# Mutating a nanobody against a DUF1080 domain-containing protein

The target was a DUF1080 domain-containing protein from unclassified Caudoviricetes.

Target sequence: MKTIILALSLLLPLPALAGWKADVNDATVYSMNGPDSTGWSGGMSVQIDGLFTIAAFPPGWAKGDTTTKGRGKATIRVNGQAVRFNVTGHADGSIYLQAATYQGRAYIKGQFWNKARVTFINEDGSRVIQSAKGFQQAWATMTKGQGI

Starting nanobody, numbered sequentially along the chain: EVQLLESGGGEVQPGGSLRLSCAASGFTFSSYLMSWYRQAPGKQREWVSTINSDGSPTYAESVKGRFTISRDNAKNTLYLQMSSLRAEDTAVYYCAKPNPDGDDIDVSGNGLFYWGQGTLVTVKP

All structures and outcomes described here were predicted by computation, and none was measured in an experiment.

## CDR1 and the first half of CDR3

The first mutant was L33H+S53E+Y114F. In CDR1, Leu33 made a backbone hydrogen bond with target Ala91 and rested against Asp92, while binder Ser53 and Tyr114 had no lasting contacts. On a quick computational pass, the mutant seemed to hurt binding badly. It could not be placed reliably on the target, so no contacts explained the loss, and the starting design remained the baseline.

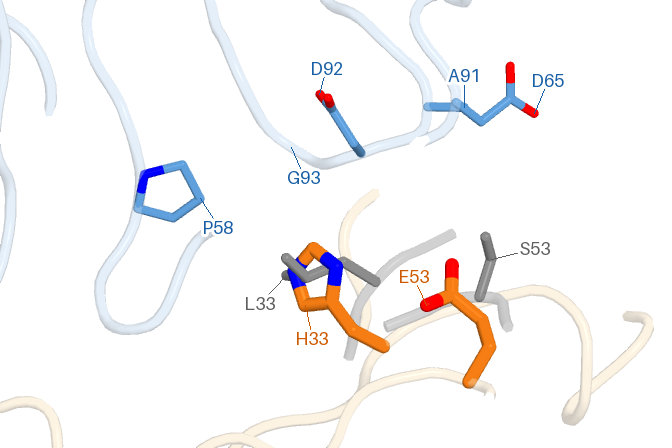
L33H and S53E are shown near target Ala91, Asp92 and Gly93, with old side chains gray, new ones orange and target residues blue. Dashes in these pictures mark polar contacts in a single prediction; the text counts only contacts that most of the models share.

P100V+G109L changed CDR3, where Pro100 grazed target Lys69 and Gly70, and Gly109 grazed target Asn122 and Asp124. The predicted effect on binding was positive, and the mutant became the baseline. Val100 formed a backbone hydrogen bond with target Gly70 and settled against Gly89, His90, Gly93 and Ile95. Leu109 only brushed the target, and binder Leu112 lost its contact with target Ile95. Valine offers a compact hydrophobic side chain and the backbone NH that proline lacks, which may have helped, although neither mutation was tested alone.

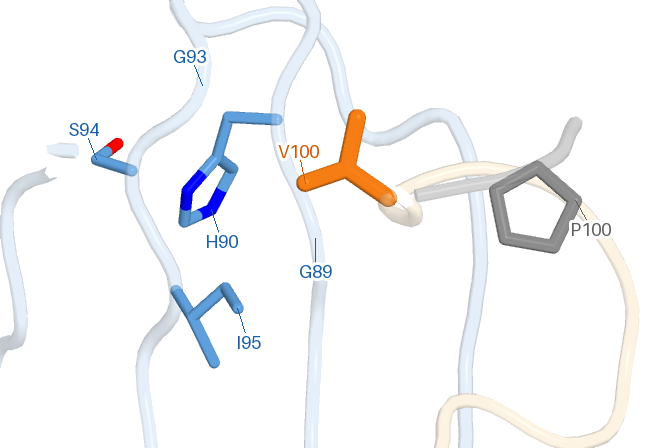
P100V is shown beside target Gly89, His90, Gly93 and Ile95, with the old binder laid onto the new pose.

D101N+D104E altered binder Asp101, which lay against target Lys69, and Asp104, whose backbone paired with that of target Arg71. Predicted binding after these mutations was sharply reduced. Glu104 kept the backbone bond, but Asn101 only skimmed target Lys69 and Gly70. Removing a negative charge beside a lysine was a plausible cause, though the longer glutamate could also have contributed.

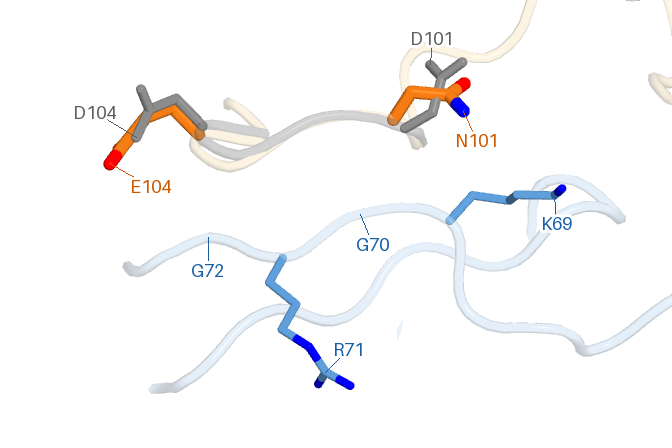
D101N and D104E are shown along target Lys69 to Gly72.

Y32S+S108M replaced Tyr32 in CDR1, which leaned on target Lys69 and Ala91, and Ser108 in CDR3, which met target Asp124. At first look, the pair seemed to hurt modelled binding, and it was dropped. Met108 kept its contact and added a backbone bond with target Ile5, but neither Ser32 nor binder Asp101 now rested on target Lys69. Serine may have been too small to support that lysine.

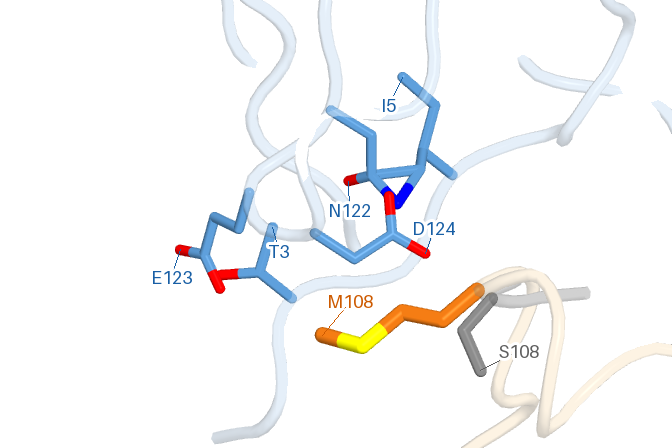
S108M is shown with target Ile5, Asn122 and Asp124.

V100M lengthened the binder side chain seated against target Gly89, His90, Gly93 and Ile95. Its computed effect on binding was negative, so valine stayed. Met100 preserved the backbone bond and most of the packing but lost target His90. A long, flexible side chain probably fitted this glycine-rich surface less well than a short, branched one.

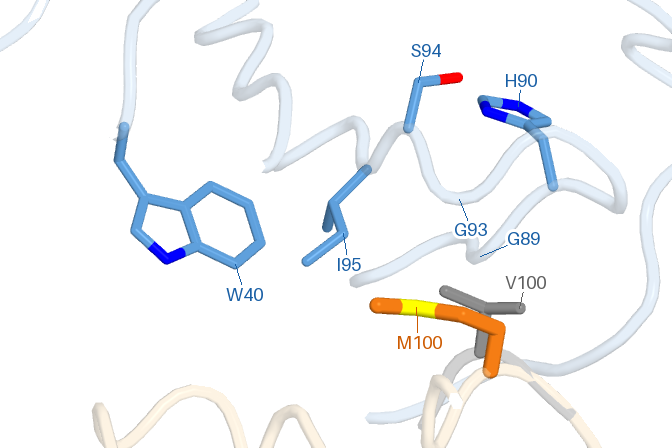
V100M is shown among target Gly89, His90, Gly93 and Ile95.

S31D+V100P returned that same valine to proline and changed Ser31, a CDR1 residue in faint contact with target Ala91. Binding after this pair was predicted to be much weaker. Asp31 made no steady contact, while Pro100 kept the bond to target Gly70 but packed only against Gly89. Binder Trp47 and Thr58 also let go of target Gly60. Poorer packing at position 100 was a likely cause, though the new charge could not be excluded.

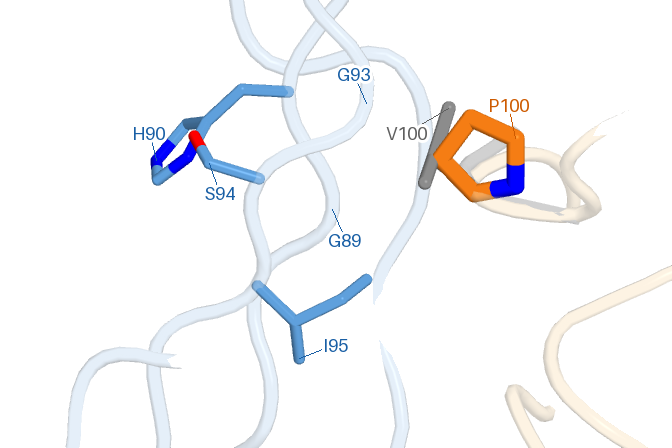
V100P is shown facing target Gly89, His90 and Ile95.

## CDR3 against the target's strands

I105L changed binder Ile105, which covered target Gly70, Arg71 and Val87 and shared a backbone bond with Arg71. On a quick pass it seemed neutral for predicted binding, and it was not kept. Leu105 retained the bond and the Val87 contact, although packing nearby thinned and binder Asp106 approached the like-charged target Glu123. The site apparently tolerated another hydrophobic residue of the same size.

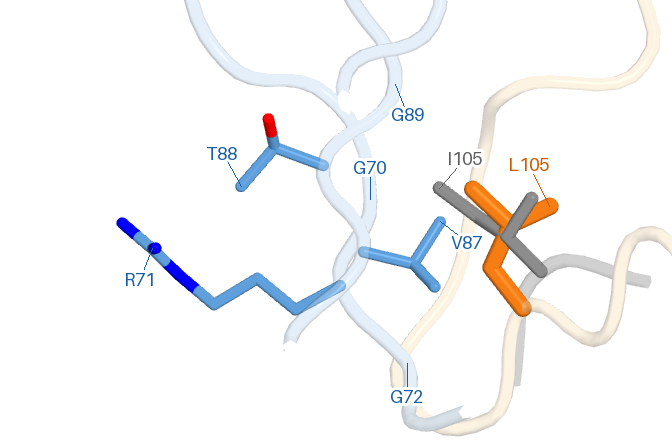
I105L is shown with target Gly70, Arg71 and Val87.

I105E put a carboxylate in place of the same isoleucine. The predicted effect on binding was strongly negative, and no dependable binding pose emerged. Set beside the leucine result, this suggested that the position needed a nonpolar side chain against target Val87, even with the positive Arg71 nearby.

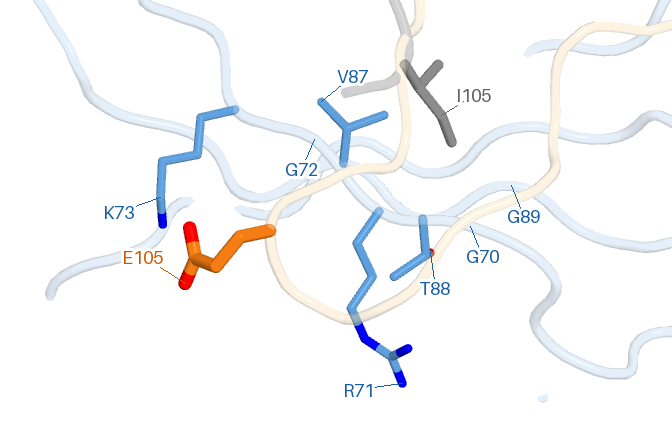
I105E is shown near target Arg71 and Val87, with the mutant laid onto the earlier design's pose.

P98I replaced binder Pro98, which touched target Gly93. Modelled binding afterward was about unchanged, and the baseline stood. Ile98 reached target Trp40 and Pro58 as well as Gly93, and the contacts did not reveal why this extra packing brought no gain.

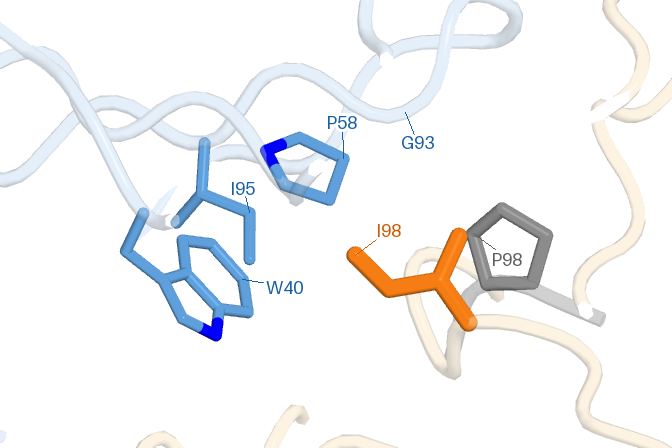
P98I is shown beside target Trp40, Pro58 and Gly93.

## Around target Lys69, Trp40 and Asp124

Y32L exchanged the CDR1 tyrosine lying against target Lys69 and Ala91. A first reading of the prediction suggested that it helped binding, and it joined the baseline. Leu32 still met Lys69, while binder Leu33 traded contact with target Pro58 for a backbone bond to Ala91 and packing against Asp92. Leucine may have been large enough to support the lysine, unlike serine, yet small enough to let the loop settle.

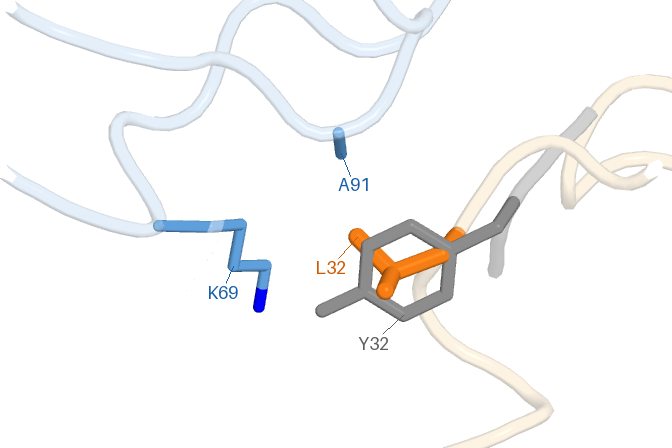
Y32L is shown with target Lys69 and Ala91.

V100P+L109G restored the starting residues at Val100, still seated on the patch around target Gly93, and Leu109, which brushed target Thr3 and Asp124. The expected effect on binding was strongly negative, with no trustworthy pose. This fitted the earlier signs that valine mattered, although glycine could also have loosened the loop.

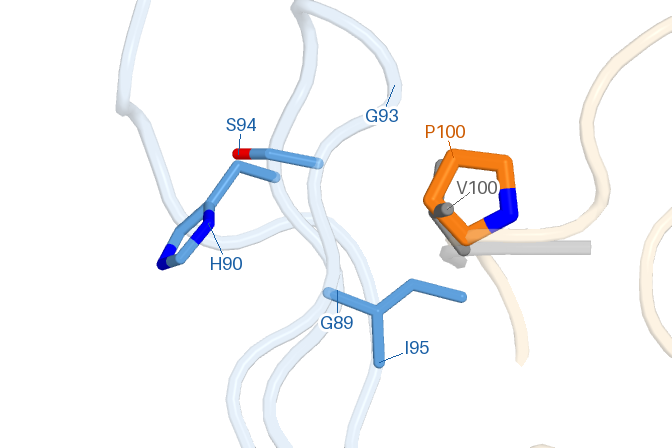
V100P is shown near target Gly89, Gly93 and Ile95.

P98L+F113Y changed both ends of CDR3. In this baseline Pro98 had no stable contact, and Phe113 lay against target Trp40. Predicted binding after the pair was improved, and both mutations were carried forward. Leu98 reached target Trp40, Pro58 and Gly93, while Tyr113 kept the ring contact and added a hydrogen bond to Trp40. Because Ile98 had reached the same residues without benefit, the tyrosine hydroxyl was an appealing explanation, but no mutant isolated it.

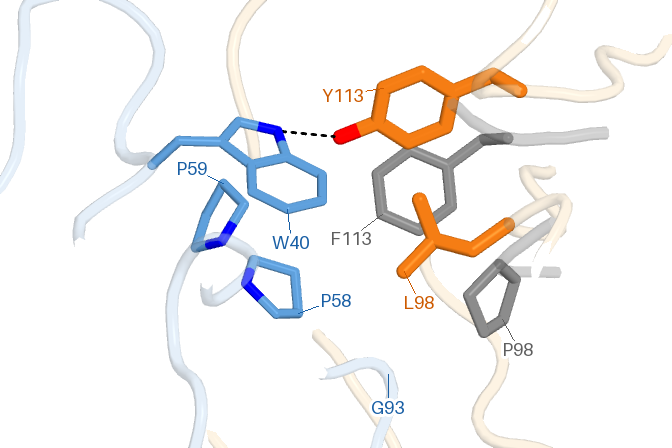
P98L and F113Y are shown around target Trp40, Pro58 and Gly93.

V107Y+L109N replaced binder Val107, which touched target Val87 and bonded through its backbone to Asn122, and binder Leu109, which by now packed against and hydrogen-bonded to target Asp124. On a quick computational pass the pair seemed binding-neutral, and it was left aside. Tyr107 kept only the Val87 contact, and Asn109 had no steady partner. The contacts did not explain why these losses cost so little.

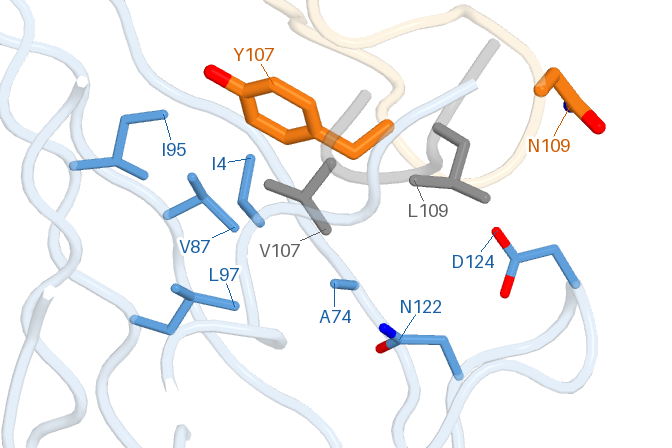
V107Y and L109N are shown with target Val87, Asn122 and Asp124.

In L33I+D101T+S108N, the outgoing Leu33 rested on target Asp92 and Gly93, Asp101 on target Lys69, and Ser108 lightly on target Asn122 and Asp124. The modelled effect on binding was negative. Asn108 gained hydrogen bonds to both its neighbors and Thr101 still touched the lysine, but Ile33 hardly reached Asp92. Binder Leu32 lost Lys69, and binder Thr58 and Val100 lost their bonds to the target backbone. These losses, perhaps with the missing charge at 101, appeared to outweigh the gains.

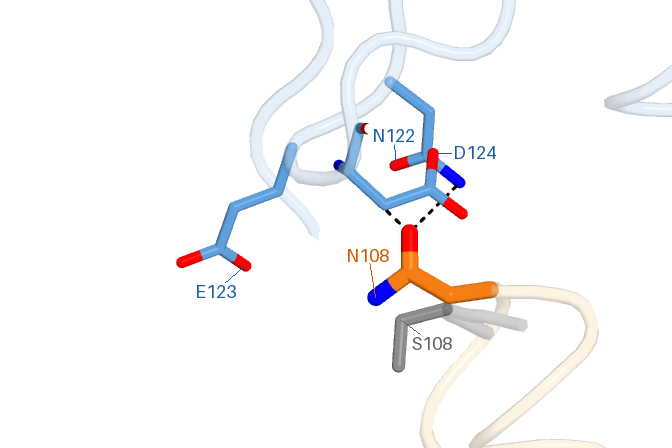
S108N is shown beside target Asn122, Glu123 and Asp124.

D101Q+V107Q placed glutamines where binder Asp101 met target Lys69 and binder Val107 met target Val87. Computed binding afterward was greatly reduced, and the baseline stayed. Without a reliable pose the reason was uncertain, but the mutant had given up both a complementary charge and a hydrophobic side chain.

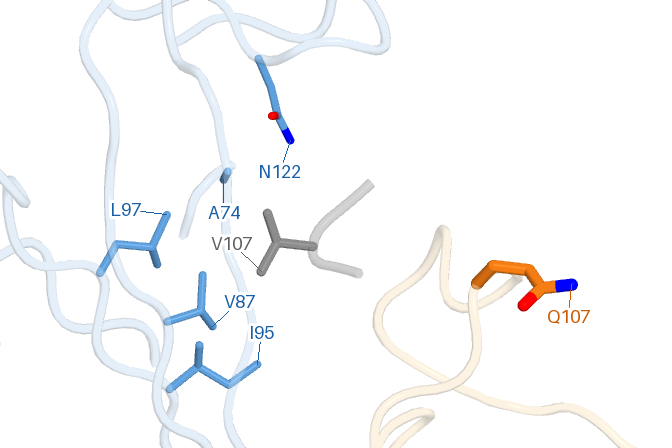
V107Q is shown near target Val87, Ile95 and Leu97, with the mutant laid onto the earlier design's pose.

## CDR1, CDR2 and the loop at target Gly60

L33N+N52K+T58Q spanned CDR1 and CDR2. Leu33 lay on target Asp92 and Gly93, Asn52 grazed target Ala62 and Asp92, and Thr58 touched target Gly60 and bonded to its backbone. On a quick pass the mutant seemed to help predicted binding, and it became the baseline.

The pose shifted, with Asn33 and Gln58 hydrogen-bonding to the Gly60 backbone and Lys52 lying against that residue. Framework Tyr37 and Glu46 gained contacts with target Thr38 and Ser37, respectively. In exchange, binder Leu32, Trp47 and Leu98 lost target Lys69, Gly60 and Gly93, in that order. Amide side chains plausibly suited the exposed backbone of a glycine, but the credit could not be divided among the mutations.

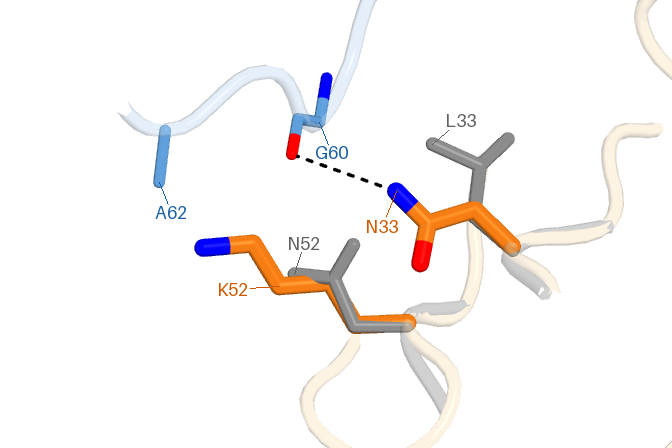
L33N and N52K are shown near target Gly60 and Ala62, with the old binder laid onto the new pose.

## The whole interface

The best design carried Y32L+L33N+N52K+T58Q+P98L+P100V+G109L+F113Y. It was predicted to bind far better than the starting nanobody, with a confidently modelled interface.

Final sequence: EVQLLESGGGEVQPGGSLRLSCAASGFTFSSLNMSWYRQAPGKQREWVSTIKSDGSPQYAESVKGRFTISRDNAKNTLYLQMSSLRAEDTAVYYCAKLNVDGDDIDVSLNGLYYWGQGTLVTVKP

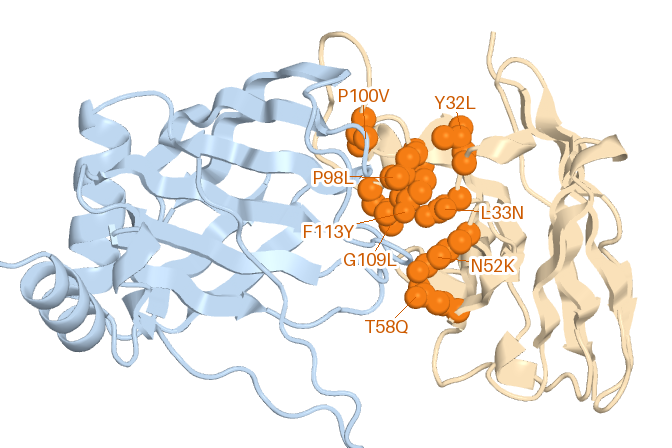
The final complex is shown with the target pale blue, the binder pale orange and the side chains that differ from the start as orange spheres.

The predictions favored a CDR3 that paired its backbone with target Lys69 and Arg71, through binder positions 102, 104 and 105, and laid hydrophobic side chains on the neighboring strands. Compact Val100 suited target Gly93 and Ile95. Target Val87 accepted isoleucine or leucine at binder position 105, and valine or tyrosine at 107. Leucine was preferred to tyrosine at 32.

Other preferences emerged only in combination: binder Leu98 with Tyr113 around target Trp40, and polar Asn33, Lys52 and Gln58 around target Gly60, supported by framework contacts with target Ser37 and Thr38.

The predictions argued against methionine at binder position 100 and glutamate at 105. Less directly, they disfavored proline at 100 and removing the negative charge at 101, beside target Lys69, since every mutant that introduced either change fared worse, always alongside other mutations.